Shaping a nanobody against an NtrC family response regulator

The target is a DNA-binding response regulator of the NtrC family from Pseudomonadaceae, possibly just one domain of it. The site combines a helix bearing leucines, alanines and glutamates with a nearby stretch containing a tryptophan. All structures and effects on binding here are computed estimates, and none has been measured.

Target sequence: MNQASSPLGSYRPLLLLVEDEPLLRELATEALEALVDLQVIAVSTADAALNYLEQNGARIDVLFTDVRMPGRLDGEALAQLVAQRWPHIPVILTSGDRLAVPRGAGRTRFMPKPWHIDDMANCVNEALGQSRVA

Starting nanobody: QVQLAESGGGLVQPGGSLRLSCSASGGTSDLLYNGWYRQAPGKQRELVASISVFKGGKTNYADSVKGRFTISRDNVEKRVYLEMNNLKPEDTAVYYCNARDLSSEYWGQGTQVTVSS

Predicted starting complex, target first:
């Protein structure tokens, strides 16, 4: 079924990006903002992302996270917490390793590395509900 | 896989100029960033200049080279250049070409620049 879309008007979707490497965080932010009409909030750890979600989770339209990161949480654990506590937020997990994402989650998807920037943009657009794929 | 090759290094007098070139081959369509780094003996490698594909080719420079060095990219020839003017002995180092996509980082083997009277 279609997800609730953003209200009509000047609304821009908000993407929470979790990437620990500063240069890659900057490049991914720039790529996403250039290829998709959205705003990026970027943090360096899953722990920082969780803190942001505690205060702002209702405003987040998509979470994009690498799986492997330093800190108490990794991206897979973050994705599971988000599926439970903020089920409205689709999650894109990315990793160089293959992962098993529970099929029943519905709103979590896996985008394996390496990927082209067009694949990233398509994945984000699909997560935002701009295609007929869930 | 992406391969990088530097050229244009050499010996030059203080106040002189050099132009470094970096060519890229092997699946370069997703490169989003090019950088020049340098490493002097006994020192850590440092960023000299960088250019990304976004925002019309956003550039960044180390404070020590600002106003003297210029990075540019030729998308047709798949080359990145570093124009180095008003060279100083402190610029003596091995200069490395760097490139990145969102998954990987690539390095050239380096080219020696020596600024000496």
């Amino acid at each position: 079924m279609n997800q609730a879309s953003s209200p009509l008007g000047s609304y821009r979707p908000l993407l929470l990006l979790v990437e620990d490497e500063p240069l890659l965080r900057e490049l991914a932010t720039e790529a996403l903002e250039a290829l998709v009409d959205l705003q990026v909030i970027a943090v360096s750890t899953a722990d920082a992302a969780l803190n942001y979600l505690e205060q702002n989770g209702a405003r987040i339209d998509v979470l994009f996270t690498d799986v492997r990161m330093p800190g108490r949480l990794d991206g897979e654990a973050l994705a599971q917490l988000v599926a439970q506590r903020w089920p409205h937020i689709p999650v894109i997990l990315t990793s160089g390793d293959r992962l098993a994402v529970p099929r029943g989650a519905g709103r979590t998807r896996f985008m394996p590395k390496p990927w082209h920037i067009d694949d990233m943009a398509n994945c984000v657009n699909e997560a935002l509900g701009q295609s007929r794929v869930a | 896989q992406v391969q990088l090759a530097e050229s244009g290094g050499g010996l030059v007098q203080p106040g002189g100029s050099l132009r470094l070139s970096c060519s890229a081959s092997g699946g370069t369509s997703d490169l989003l960033y090019n950088g020049w780094y340098r490493q002097a003996p006994g020192k850590q490698r440092e960023l000299v200049a960088s250019i990304s594909v976004f925002k019309g080719g956003k550039t960044n420079y180390a404070d020590s080279v600002k106003g003297r060095f210029t990075i540019s990219r030729d998308n047709v020839e798949k080359r990145v250049y570093l124009e180095m003017n008003n060279l100083k002995p402190e610029d003596t180092a091995v200069y490395y070409c760097n490139a990145r996509d969102l998954s990987s980082e690539y390095w050239g083997q380096g080219t020696q620049v020596t600024v000496s009277s």

Numbering runs sequentially along each chain, not by an antibody scheme, and replacements are always in the nanobody. Initially, its CDR1 residues D30, L32 and Y33 meet the target's H116, I117 and L23/L27, respectively. CDR2 lies along the helix, and CDR3 reaches both helix and tryptophan. Each step is compared with the working design, the best so far.

Step 1 pairs R100V with L102Y in CDR3, and computed binding falls sharply. R100 had a salt bridge to target E21, while L102 rested against target L27, A28, W115 and M120. Valine removes the charge and tyrosine adds bulk, but no reliable pose emerges to separate their effects.

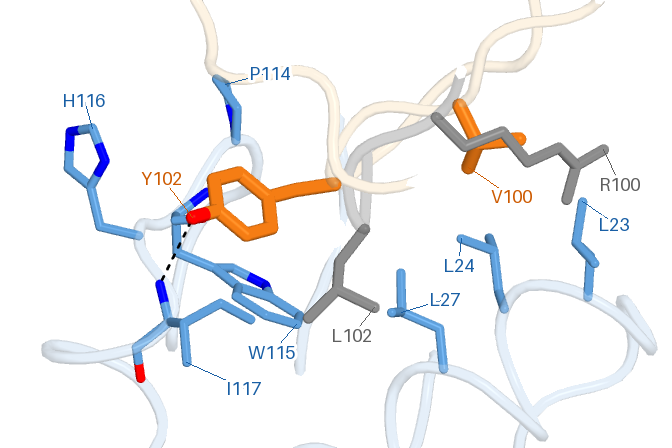
R100V and L102Y near target L23, L27 and W115, with old side chains gray, new ones orange and target residues blue. Each close-up shows one of several predicted models, with close polar atoms joined by dashes; only those that persist from model to model count as bonds in the text.

Step 2, K55R in CDR2, leaves the ranking essentially unchanged. Lysine only grazes target E30, whereas arginine forms a salt bridge with target E33. That bridge brings no clear gain, and lysine stays.

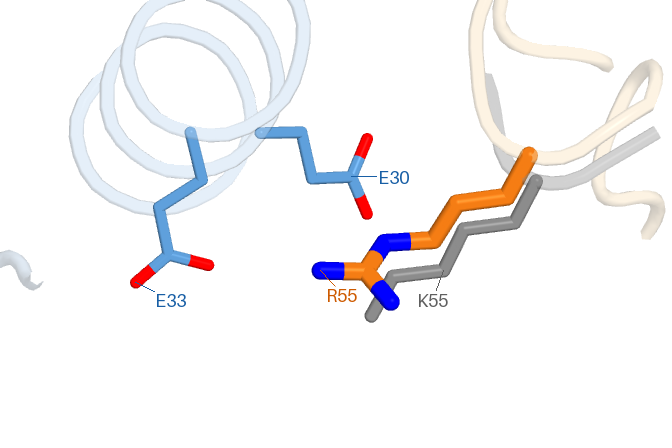
K55R beside target E30 and E33.

In step 3, L32Y with F54L is expected to hurt badly. L32 leaned on target I117, and F54 covered target E30, A31 and A34. The variant cannot be placed with confidence; either a crowded position 32 or the missing ring at 54 could be responsible.

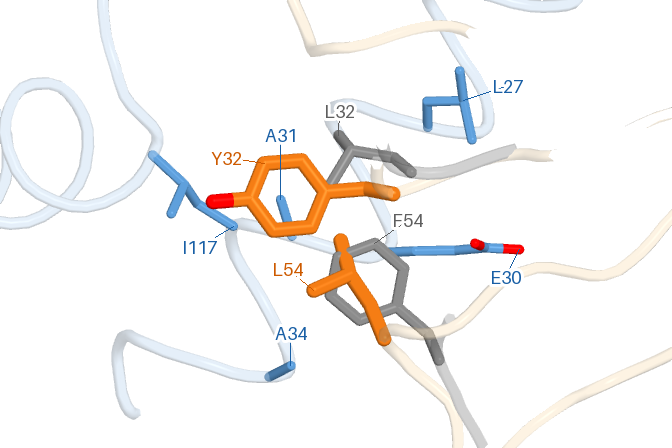
L32Y and F54L with target L27, E30, A31, A34 and I117.

Step 4 tries K58R in CDR2, and predicted binding holds steady. Both side chains are positive and both bridge to target E26 and E30. The working design keeps lysine.

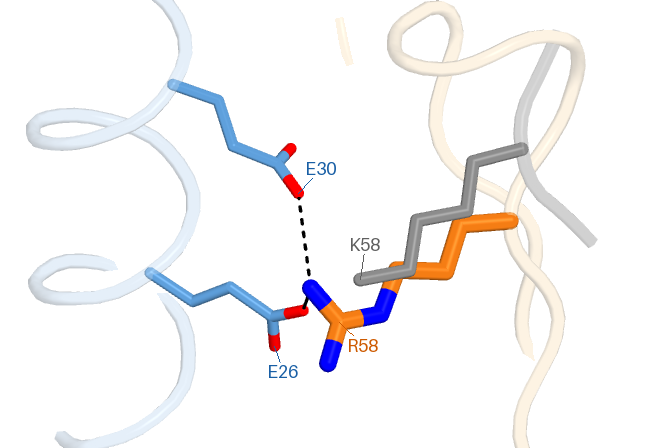
K58R beside target E26 and E30.

With L32R in step 5, the modelled interface deteriorates severely. Leucine offered target I117 a hydrophobic partner, and arginine yields no dependable pose. A charge probably suits this nonpolar spot poorly.

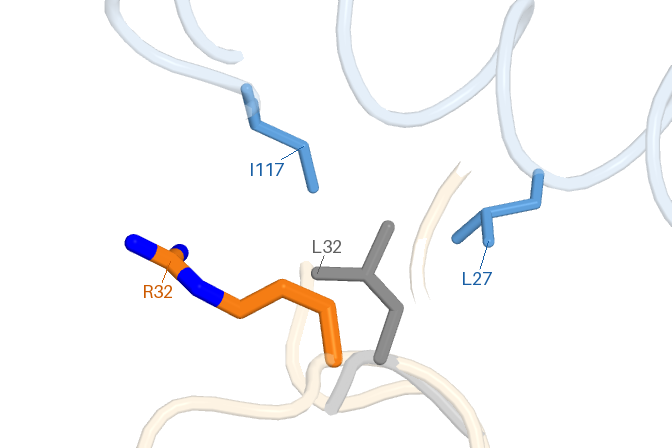
L32R near target L27 and I117.

Step 6, S103Y in CDR3, ranks worse. The small serine sat against target P114. With tyrosine the placement becomes uncertain, perhaps because the ring lacks room.

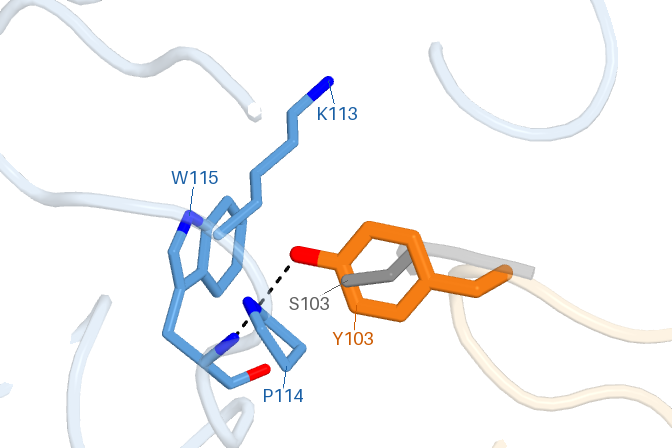
S103Y near target K113, P114 and W115.

Step 7 combines F54R and L102M, which is predicted to diminish binding. A charge replaces the ring lying over the target's alanines, and a flexible chain replaces the leucine beside target W115. With no trustworthy pose, neither can be singled out.

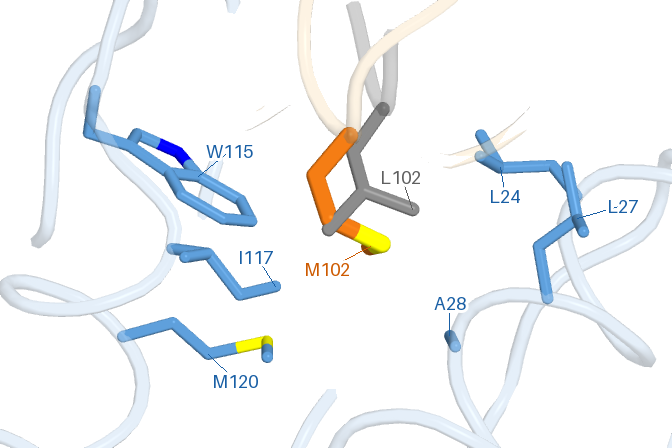
L102M among target L27, A28, W115 and M120.

In step 8, L102M comes with S103G, and computed binding goes down. Glycine removes the side chain that met target P114 and may loosen CDR3. The new contacts are uncertain, and methionine, though shared with the previous step, is not tested alone.

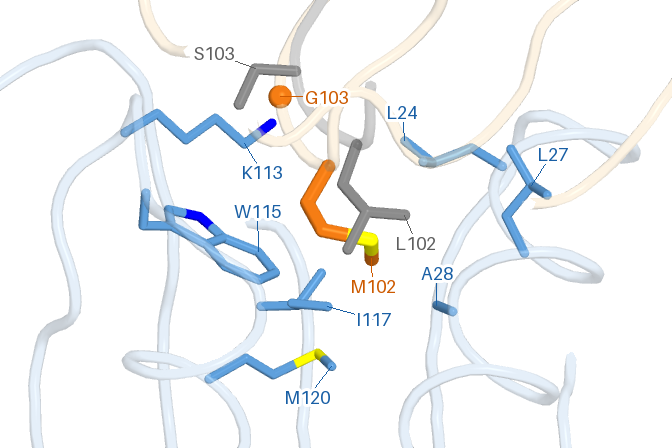
L102M and S103G near target L27, K113 and W115.

Step 9, D101S in CDR3, ranks better and enters the working design. Both residues scarcely reach target L24, so direct contact does not explain the gain. Elsewhere, the nanobody's D30 gains a hydrogen bond to the backbone of target I117, and F54 trades target A34 for L27. Removing a negative charge near an acidic target may help, or the loop may settle differently.

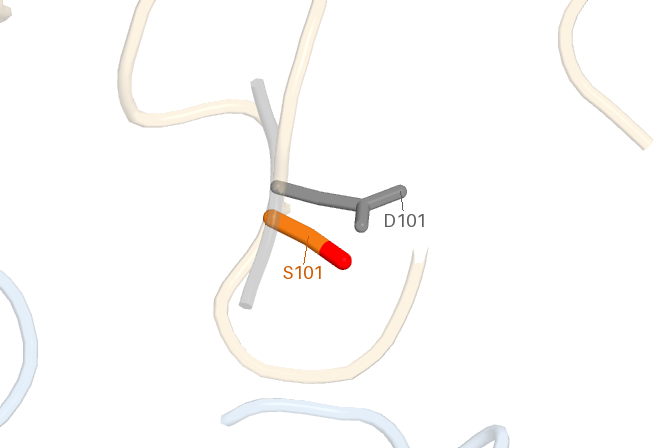
D101S, with no target residue close enough to be drawn.

Step 10 joins K55R to R100W and is expected to hurt. Position 55, now bridging to target E30, keeps that bridge. Tryptophan lies against target E21, L23 and L24 but cannot reproduce arginine's salt bridge to E21, the likelier cause of the decline. F54 also loses target L27.

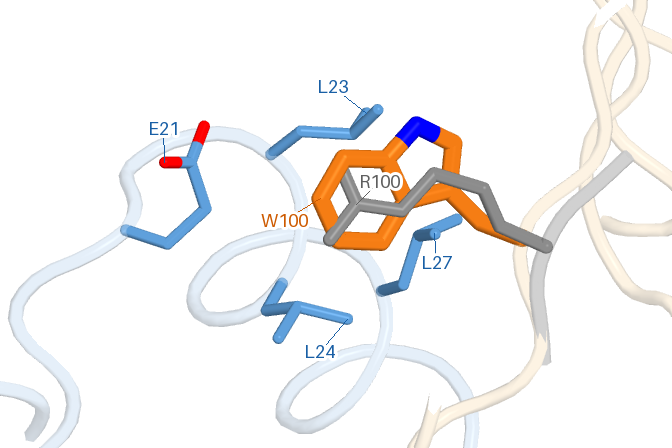
R100W against target E21, L23 and L24.

Step 11 makes R100L alone, and the design ranks far worse, with no credible pose. Leucine might seem a match for target L23 and L24, but it cannot pair with E21. This suggests that arginine's charge and reach matter beyond its hydrophobic stem.

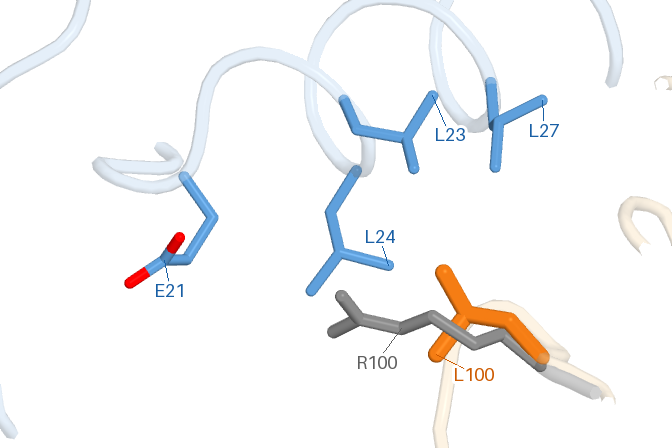
R100L near target E21, L23 and L24.

Step 12 returns to K55R, now alongside S101, and computed binding is about the same. Lysine's bridge to target E30 disappears, arginine finds no stable partner, and F54 leaves target L27. These contacts appear dispensable here, and the replacement is not kept.

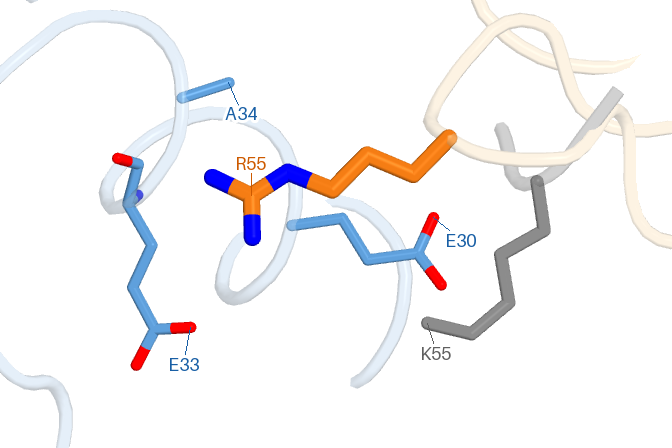
K55R near target E30, E33 and A34.

In step 13, R100S with S103T is predicted to diminish binding greatly. The bridge to target E21 is again impossible. S103 had touched target K113 and W115 and hydrogen-bonded to the W115 backbone, an arrangement that branched threonine might disturb. No convincing pose remains to apportion the loss.

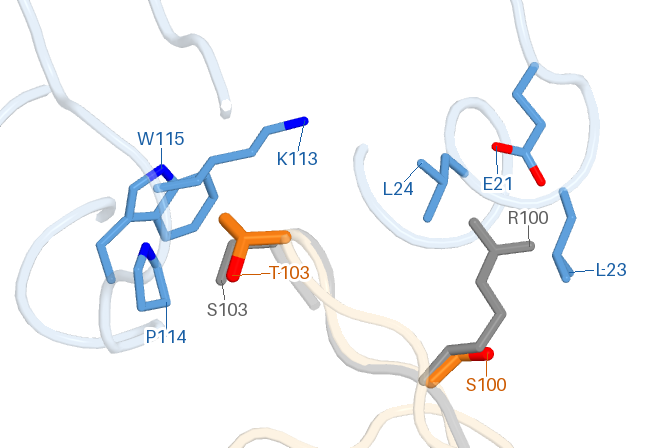
R100S and S103T, laid onto the earlier design's pose, near target E21, K113 and W115.

Step 14 makes K55R and K58R together, and the modelled interface improves. R55 rests on target E30 and bridges to E33. R58 bridges to target E26 and E30, where lysine had been reaching only E26. The nanobody's S52 gains a hydrogen bond to target E30, and F54 moves from target L27 to A34 and L35.

Arginine's broad charged tip can span neighbouring carboxylates, and the pair may seat CDR2 better on the helix. Neither helped alone, although K58R was tried singly only before D101S. Both are carried forward.

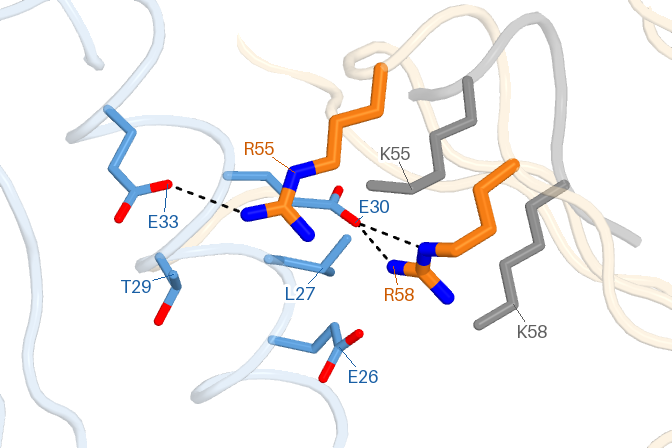
K55R and K58R along target E26, E30 and E33.

Step 15 introduces R58G and S103G, and computed binding drops steeply. Glycine at 58 abandons the bridges to target E26 and E30. Glycine at 103 gives up target K113 and only brushes P114 and W115, while F54 loses target L35. The missing bridges are a plausible cause, but two glycines may also make the loops floppier.

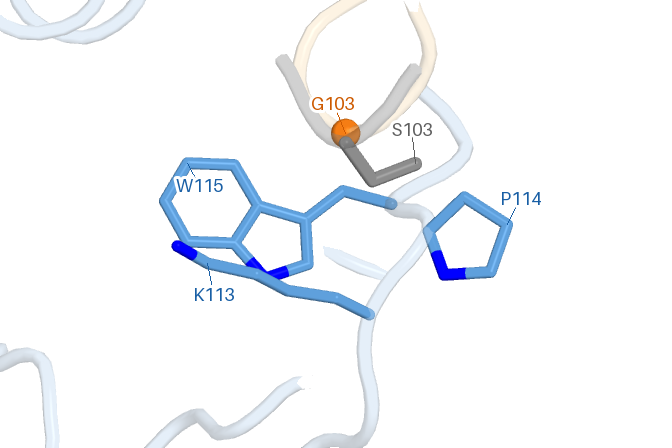
S103G near target K113, P114 and W115.

Step 16, Y33S with L102P, ranks much worse, and the complex cannot be modelled reliably. Serine removes the ring that covered target L23 and L27. Proline constrains CDR3 and replaces the leucine that reached target W115 and M120. Either could undermine the hydrophobic centre of the interface.

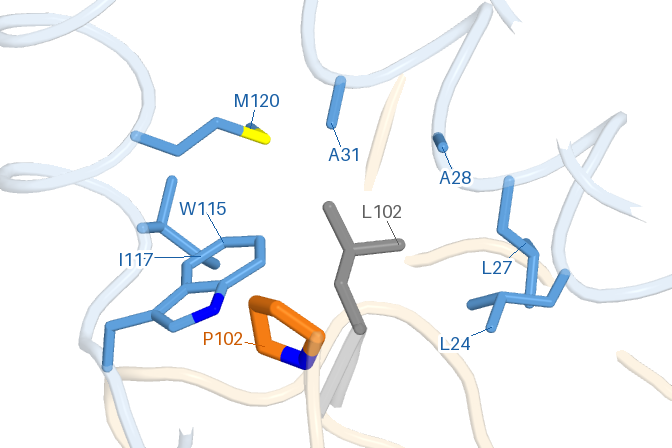
L102P near target L27, A28, W115 and M120.

In step 17, S52H with L102Y is predicted to boost binding, and both are kept. H52 in CDR2 preserves serine's hydrogen bond to target E30 and adds packing against E26, L27 and E30. Y102 retains target A28 and W115, exchanges L27 and M120 for E19 and K113, and hydrogen-bonds to E19. L32 loses target I117.

Both rings offer surface together with a polar group, and their contributions cannot be separated. Tyrosine is evidently acceptable at 102 in this setting, which points toward R100V as the trouble in step 1, although the rest of the design differs too.

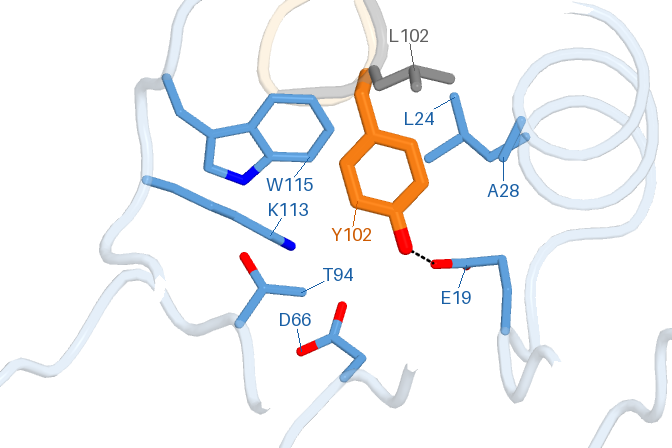
L102Y among target E19, A28, K113 and W115.

The best design overall carries S52H, K55R, K58R, D101S and L102Y. It ranks far better than the start, and its interface is predicted with confidence.

Final nanobody: QVQLAESGGGLVQPGGSLRLSCSASGGTSDLLYNGWYRQAPGKQRELVASIHVFRGGRTNYADSVKGRFTISRDNVEKRVYLEMNNLKPEDTAVYYCNARSYSSEYWGQGTQVTVSS

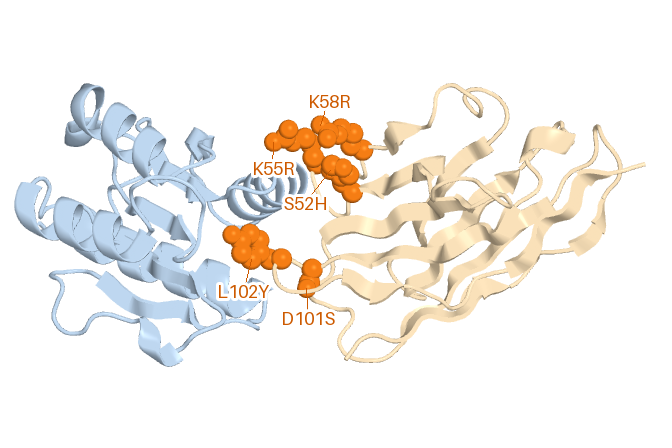
The final complex, with the target pale blue, the nanobody pale orange and side chains that differ from the start as orange spheres.

The predictions favor a binder that covers this target's hydrophobic patch and answers the surrounding glutamates with positive charge. The clearest preference is for R100, paired with target E21, since every variant lacking it ranks worse. Arginines at 55 and 58 are favored together, facing target E26, E30 and E33.

For the patch, the modelled interface uses the nanobody's L32 and Y33 on target L27, with Y33 also on L23, and F54 over target A31, A34 and L35. H52 and Y102, favored as a pair, add rings that hydrogen-bond to target E30 and E19. The nanobody's D30, never varied, holds target H116 and the I117 backbone.

The predictions also favor serine over aspartate at 101, and keeping the small serine at 103 beside target K113 and P114. They argue against an uncharged residue at 100, arginine at 32 and a bulky ring at 103. Less certainly, because these replacements came only in pairs, they discourage removing the rings at 33 and 54, putting glycine at 58 or 103, or putting methionine or proline at 102.